# Mutating a minibinder against a Psychromonas YfiR family protein

The target is a YfiR family protein from Psychromonas, possibly a single domain of it.

Target sequence: MLRLTAQFTLTLLTLMLILSTTAFATTREDAIKSGFIYNFARYSQGEWFNATTAESYNLCSFDTEFVEAAKITLKDLSVRKVPVEVRFLRSDIEEIAGCHTLFISKYDIAKWNDLIIKGLIPNAMLVGEFNNFILSGGHINFFIVGGKVRFEISPNKLKRSGINMSSKVLRLGRIYKGPL

Starting binder sequence: SDLLDELLSDDDDDDDGDGRAATAFLIYVDSNINGDPEAARAYLTKLYNSPSVSPALKRFIAILLASDDDD

Backbone model:
Amino acid sequence: MLRLTAQFTLTLLTLMLILSTTAFATTREDAIKSGFIYNFARYSQGEWFNATTAESYNLCSFDTEFVEAAKITLKDLSVRKVPVEVRFLRSDIEEIAGCHTLFISKYDIAKWNDLIIKGLIPNAMLVGEFNNFILSGGHINFFIVGGKVRFEISPNKLKRSGINMSSKVLRLGRIYKGPL
Amino acid sequence: SDLLDELLSDDDDDDDGDGRAATAFLIYVDSNINGDPEAARAYLTKLYNSPSVSPALKRFIAILLASDDDD
């Protein structure tokens, strides 16, 4: 009896220690996406972001896991000497208006559609990872080829938003050929 | 290869760790799309071990190198 209760308590303590040692898991895919997003901003010029007045370059998403991965990956980096800030969005309209990049994950398509319906899409660099994102008003869309992150990009839609991206980045992506 | 040569010879050296992190990432991506990912891995490993590389750049390179281990 005493020996069985000691085994139960040891087993339970072992399970609790395993649970308490779970570190924040950074998905490698989300880290790579955040690296792409950083480079999209780093190699772009235009009025969507004013480096002389901004306190931070605001990378925003509704996706908690992406935000945590991006915070780790982009720590201590800057765009035009302005520090990057990664922001988790709740559905607050004021937070969305301050975004310089808005990333919509495949888990947040309904939130993207709601922004469209309400006319609340910010003047930001718009990045997604789902079918028809660019057609619906986005600028850049991630997709997977052979386990690697790739992107489709509309330079024309970017220019309409006041964003001019360097050919160094454009040459790495697939150019969107659909309706403007 | 022309893009890789341009990236490696880039004198856009706002030479803090930010410019080098951006360049290292673009080299990684270009090599995986157009070139030899094993050569990119060798380059990034050499850069990671360089004493002139900031902690932020080392962390960024480590993330790039780890992504190749996923298949």

All structures and effects described here come from computation, and none has been measured in an experiment.

## Step 1. Position 68

Binder Asp68, in helix 5, forms a salt bridge with target Lys148. What does methionine in place of Asp68 do?

The mutant is predicted to bind much more tightly and becomes the parent sequence, the best design so far and the base for further mutations. Met68 only grazes Lys148, but binder Asp71 takes over the salt bridge and binder Asn32 settles against that lysine. Binder Arg59 also gains a hydrogen bond to the backbone of target Ile72. The benefit probably comes from this rearrangement more than from methionine's own contact.

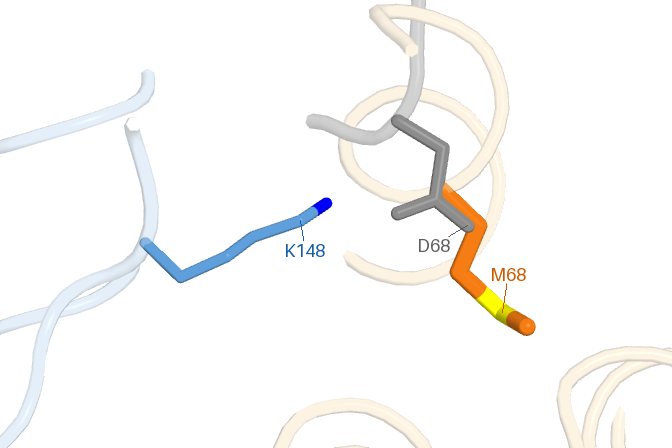
Methionine in place of Asp68 beside target Lys148, with the old side chain gray, the new one orange and the target's residues blue. Only one of the repeated predictions is pictured each time, with dashes for its possible hydrogen bonds; the description keeps to bonds found in a majority of the models.

## Step 2. Positions 3, 6 and 19

In binder helix 1, Leu3 rests on target Arg171 and Leu172, and Glu6 pairs with Arg171. Binder Gly19, in helix 3, brushes target Arg42. What follows from isoleucine in place of Leu3, lysine in place of Glu6 and leucine in place of Gly19?

The predicted effect is strongly negative, and the parent sequence stays. The binder can no longer be placed reliably on the target. Lysine facing an arginine could turn attraction into repulsion, though any of the three mutations may contribute.

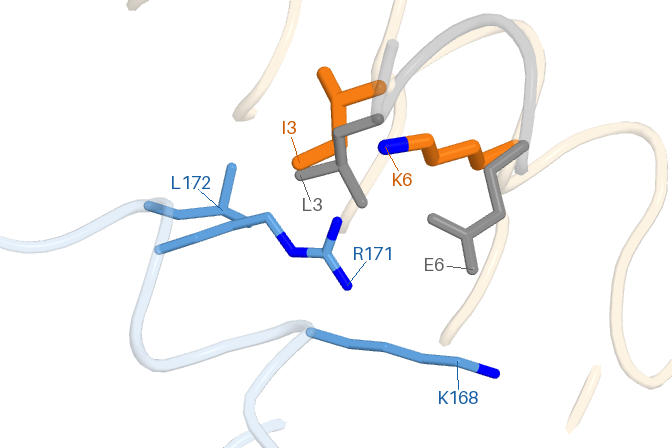
Isoleucine in place of Leu3 and lysine in place of Glu6, with target Lys168, Arg171 and Leu172.

## Step 3. Positions 10, 25 and 70

Binder Asp10, in a loop, has no lasting contact with the target. Binder Phe25, in helix 3, lies against target Gly35, Phe36 and Asn39, while binder Asp70, in helix 5, forms a salt bridge with target Arg28. How does the design fare with glutamine in place of Asp10, asparagine in place of Phe25 and glycine in place of Asp70?

It is expected to be a far weaker binder and is set aside. No dependable binding arrangement emerges. An aromatic side chain and an ion pair disappear together, so this step cannot divide the blame.

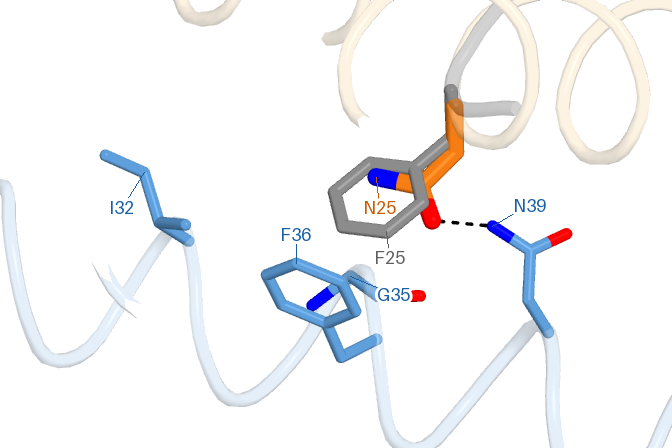
Asparagine in place of Phe25, with target Ile32, Gly35, Phe36 and Asn39.

## Step 4. Positions 10, 16 and 22

In the binder's loops, Asp10 is free of the target and Asp16 pairs with target Arg42. Binder Ala22, in helix 3, nestles against target Arg42 and Tyr43. What is the effect of glutamate in place of both Asp10 and Asp16, plus arginine in place of Ala22?

The combination is predicted to impair binding severely and is dropped. Glu10 reaches target Lys168, but Glu16 loses its salt bridge, Arg22 brings positive charge close to Arg42, and binder Asp18 loses its backbone partner at target Ser78. Replacing attraction with repulsion around Arg42 plausibly outweighs the new ion pair.

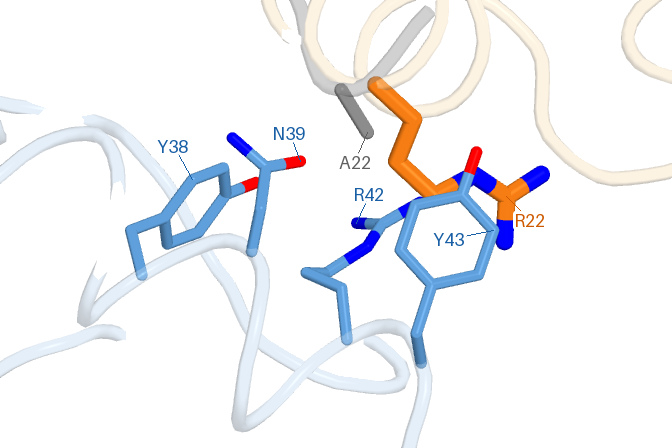
Arginine in place of Ala22, with target Tyr38, Asn39, Arg42 and Tyr43.

## Step 5. Position 25

Binder Phe25 covers target Gly35, Phe36 and Asn39. What does asparagine in place of Phe25 do on its own?

This mutant underperforms badly in silico and is not kept. The modelled complex is again too uncertain to give contacts, so this mutation alone could account for step 3. A target glycine leaves a hollow in its helix surface, which a broad ring probably fills far better than a small polar amide.

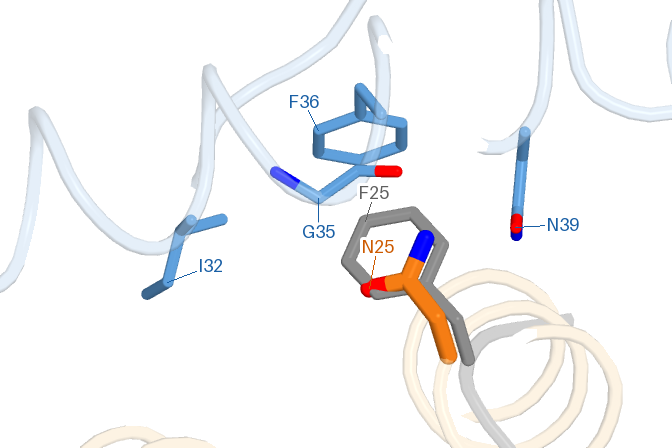
Asparagine in place of Phe25, with target Ile32, Gly35, Phe36 and Asn39.

## Step 6. Positions 21, 30 and 32

Along binder helix 3, Ala21 lightly touches target Tyr38 and Leu77, Asp30 skims target Leu172, and Asn32 leans on target Lys148. What comes of glycine in place of Ala21, glutamate in place of Asp30 and aspartate in place of Asn32?

The design is predicted to bind more weakly, leaving the parent sequence unchanged. Gly21 loses touch with the target, although Glu30 meets Leu172 more fully and Asp32 forms salt bridges with target Lys148 and Arg150. These contacts do not explain the decline. Glycine may loosen the helix, but it is not tested alone.

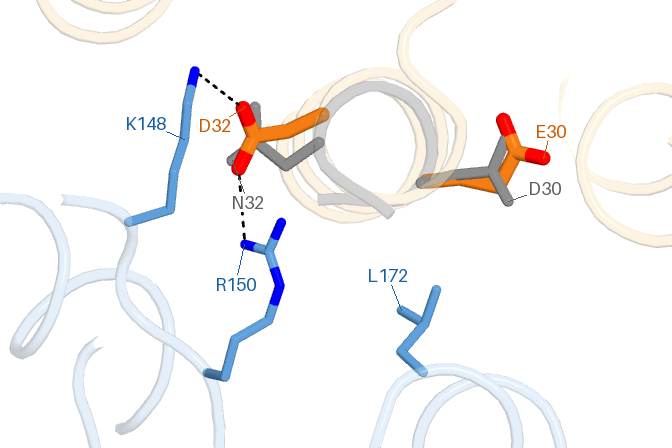
Aspartate in place of Asn32 and glutamate in place of Asp30, with target Lys148, Arg150 and Leu172.

## Step 7. Position 3

Binder Leu3 sits against target Arg171 and Leu172. How does tyrosine in place of Leu3 compare?

The mutation is predicted to improve binding and joins the parent sequence. Tyr3 keeps both contacts and adds a hydrogen bond to the backbone of target Lys168. Tyrosine likely suits this site by offering both a flat packing surface and a polar tip.

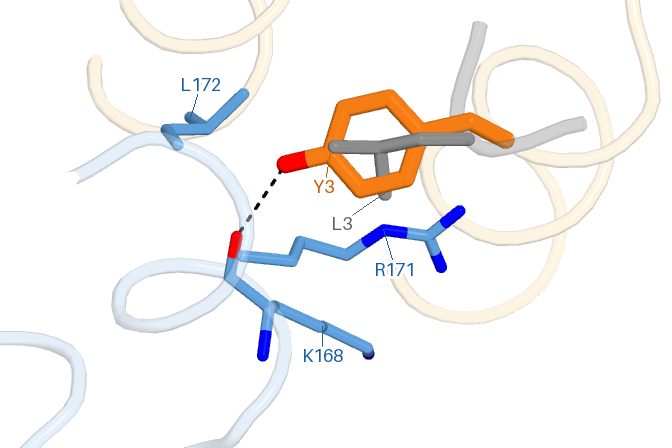
Tyrosine in place of Leu3, with target Lys168, Arg171 and Leu172.

## Step 8. Position 29

Binder Val29, in helix 3, fits against target Phe36 and Leu172. What happens with isoleucine in place of Val29?

A large negative effect is predicted, so valine stays. Ile29 touches the same residues, but binder Leu26 comes away from target Asn39, and binder Arg59 moves against target Ile72. The space may be snug enough that an extra carbon shifts the helix.

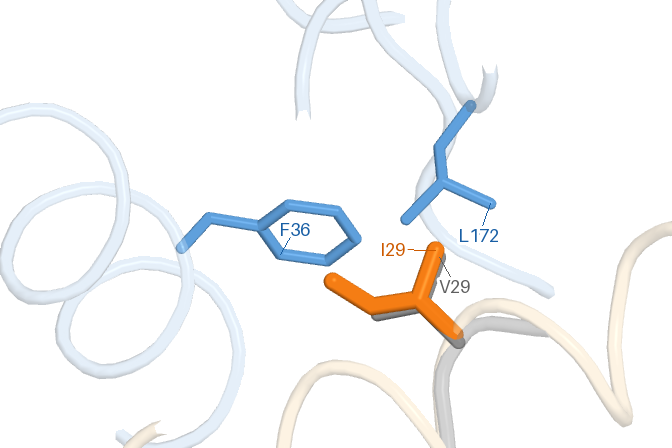
Isoleucine in place of Val29, with target Phe36 and Leu172.

## Step 9. Position 14

Binder Asp14, in helix 2, makes no persistent contact with the target. What does methionine in place of Asp14 bring?

The result is expected to be a stronger binder and becomes the parent sequence. Met14 also stays clear of the target. However, binder Asp13 gains a salt bridge with target Arg42 and a hydrogen bond to target Tyr43, and binder Leu7 meets target Lys168, while binder Asp18 gives up a hydrogen bond to target Ser78. Removing a charge from this crowded acidic stretch may let it settle differently.

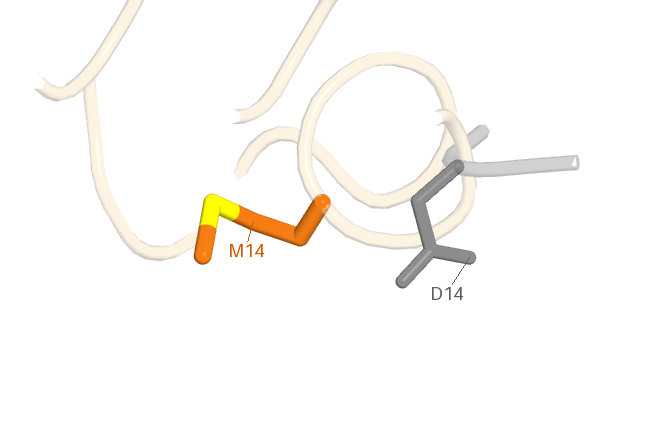
Methionine in place of Asp14, with the old binder laid onto the new pose and no target residue near enough to draw.

## Step 10. Position 28

Binder Tyr28, in helix 3, lies against target Ile32. How does glutamine in place of Tyr28 perform?

The mutant is predicted to bind far more weakly and is discarded. Its position on the target becomes uncertain. The ring probably covers nonpolar Ile32, or supports the binder's fold, in a way that flexible, polar glutamine cannot.

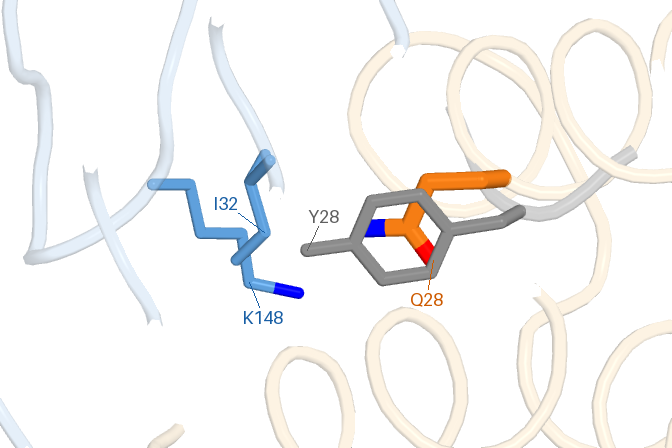
Glutamine in place of Tyr28, with target Ile32 and Lys148.

## Step 11. Positions 28, 60 and 64

Binder Tyr28 contacts target Ile32. In binder helix 5, Phe60 spans target Gly35, Thr73 and Leu77, and Leu64 just reaches Ile32. What results from phenylalanine in place of Tyr28, valine in place of Phe60 and isoleucine in place of Leu64?

The trio underperforms the parent sequence in silico and is not adopted. Phe28 and Ile64 preserve the old contacts, but Val60 only brushes Thr73, and binder Phe25 slips off target Ile32 and Phe36. Lost bulk at position 60 is the likeliest cause, though it is not isolated.

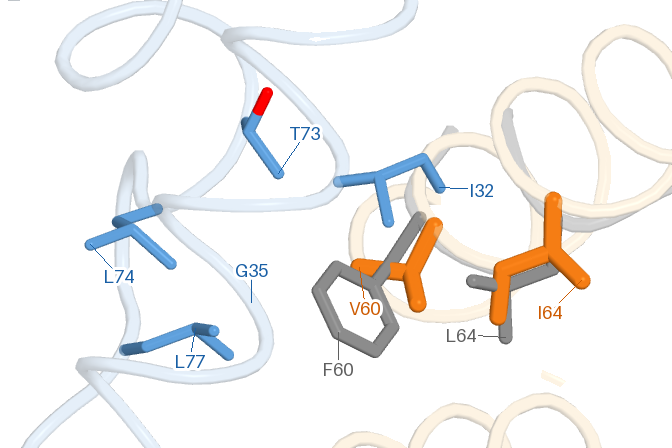
Valine in place of Phe60 and isoleucine in place of Leu64, with target Ile32, Gly35, Thr73, Leu74 and Leu77.

## Step 12. Position 66

Binder Ala66, in helix 5, touches target Arg28. What changes with serine in place of Ala66?

The predicted effect is negative, and the mutation is left behind. Ser66 forms a hydrogen bond to Arg28, while the distant salt bridge between binder Asp16 and target Arg42 disappears. The new bond may be too modest to offset serine's lower preference for helices.

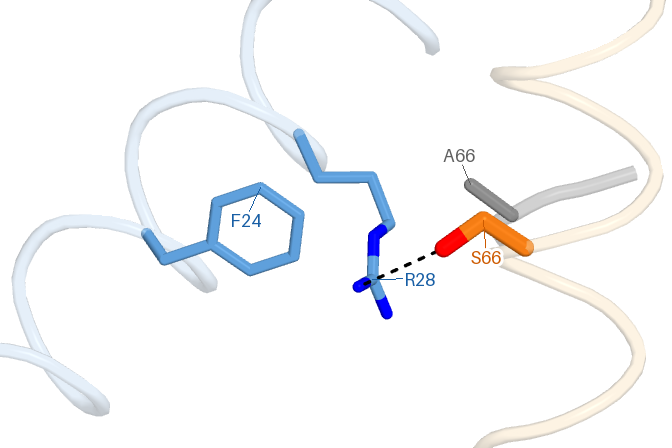
Serine in place of Ala66, with target Phe24 and Arg28.

## Step 13. Positions 25, 28 and 33

In binder helix 3, Phe25 contacts target Ile32, Gly35, Phe36 and Asn39, Tyr28 contacts Ile32, and Ile33 contacts target Arg150 and Leu172. What is the outcome of methionine in place of Phe25, valine in place of Tyr28 and tyrosine in place of Ile33?

These mutations are predicted to impair binding greatly, so the parent sequence stands. No trustworthy complex is obtained. Losing the rings at positions 25 and 28 fits steps 5 and 10, although the bulkier Tyr33 could also interfere.

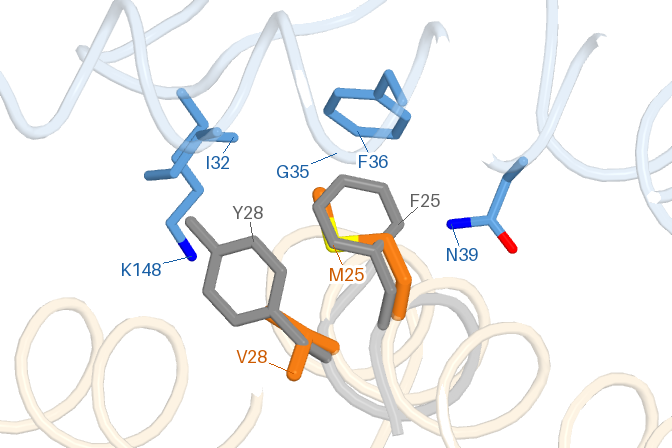
Methionine in place of Phe25 and valine in place of Tyr28, with target Ile32, Gly35, Phe36, Asn39 and Lys148.

## Step 14. Position 3

Binder Tyr3 rests on target Arg171 and Leu172 and forms a hydrogen bond to the backbone of target Lys168. What about methionine in place of Tyr3?

The mutant is expected to be a much weaker binder, and tyrosine remains. Met3 keeps the packing but loses the hydrogen bond, and binder Leu7 and Asp13 both let go of Lys168. Together with step 7, this suggests that nonpolar contact alone is not the best fit here.

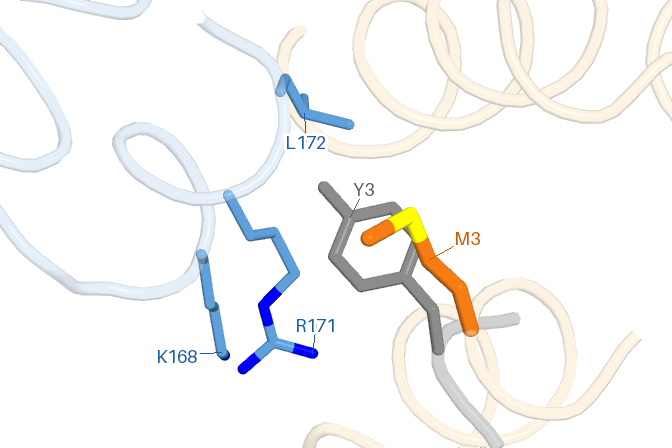
Methionine in place of Tyr3, with target Lys168, Arg171 and Leu172.

## Step 15. Position 19

Binder Gly19 makes glancing contact with target Arg42 and Tyr43. How does glutamate in place of Gly19 fare?

Binding is predicted to be weaker, and glycine is retained. Glu19 skims Arg42 without forming a salt bridge, while binder Asp13 loses its bonds to Arg42 and Tyr43. A sizeable side chain here may displace the neighbouring acidic segment, which could also apply to leucine in step 2.

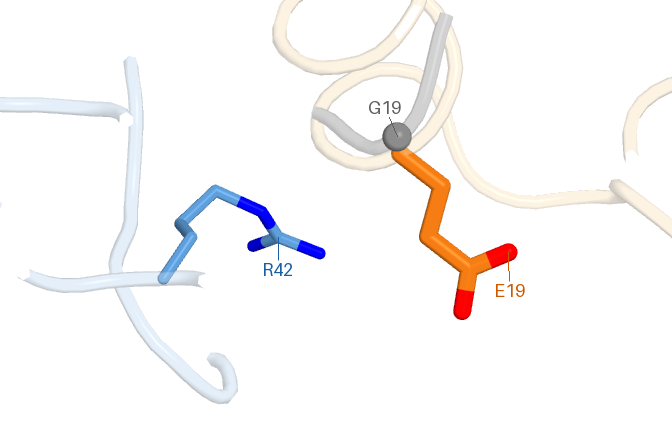
Glutamate in place of Gly19, with target Arg42.

## Step 16. Positions 43, 66 and 67

The binder's own Tyr43, in helix 4, has no regular contact with the target. In binder helix 5, Ala66 touches target Arg28, while Ser67 lies against target Arg28 and Ile32 and shares a backbone hydrogen bond with target Lys148. What follows from glutamate in place of both Tyr43 and Ala66, with alanine in place of Ser67?

The design outperforms the parent sequence in silico and replaces it. Glu43 stays off the target, Glu66 forms a salt bridge with Arg28, and Ala67 keeps the packing without the hydrogen bond. Unlike serine in step 12, glutamate complements the arginine's charge, and alanine favors helices. Either may help, but no mutation can be credited individually.

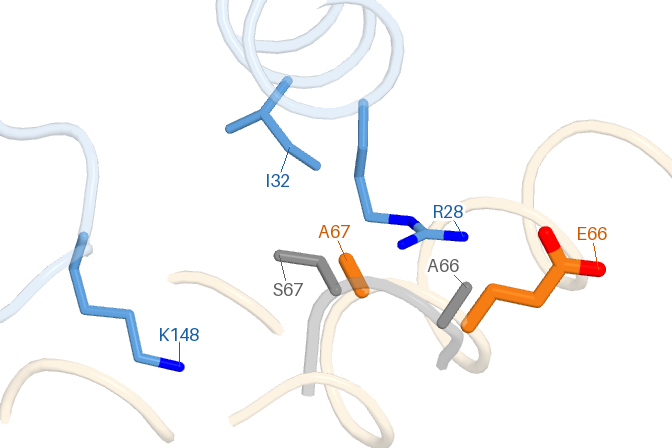
Alanine in place of Ser67 and glutamate in place of Ala66, with target Arg28, Ile32 and Lys148.

## The resulting design

The design from step 16 is the best overall and is predicted to bind far more tightly than the starting binder. It carries Tyr3, Met14, Glu43, Glu66, Ala67 and Met68.

Final binder sequence: SDYLDELLSDDDDMDDGDGRAATAFLIYVDSNINGDPEAARAELTKLYNSPSVSPALKRFIAILLEAMDDD

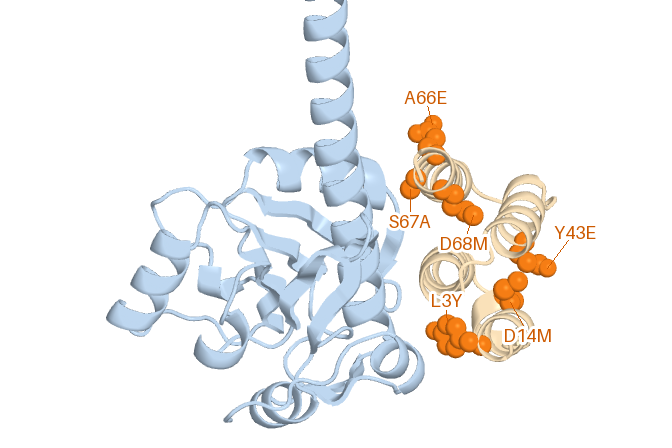
The whole final complex, with the target pale blue, the binder pale orange and the side chains that differ from the start as orange spheres.

## What this target wants from a binder

The predictions favor a closely fitted nonpolar core over target Ile32, Gly35, Phe36 and Leu172. In the binder, that means aromatic rings at positions 25 and 28, probably another at 60, and valine over isoleucine at 29. At binder position 3, they favor tyrosine, which combines packing with a hydrogen bond to the target's backbone.

Around this core, the modelled interface pairs acids with the target's basic residues: binder Glu6 with Arg171, Asp10 and Asp13 with Lys168, Asp13 and Asp16 with Arg42, Glu66 and Asp70 with Arg28, and Asp71 with Lys148. More acid is not always preferred, since methionine is favored over aspartate at binder positions 14 and 68, and glycine over glutamate at 19.

The predictions argue against swapping core rings for polar or smaller side chains and, less certainly, against positive charge near target Arg42 or Arg171. They also favor judging a mutation by the whole interface, because a new hydrogen bond or salt bridge can accompany a poorer design.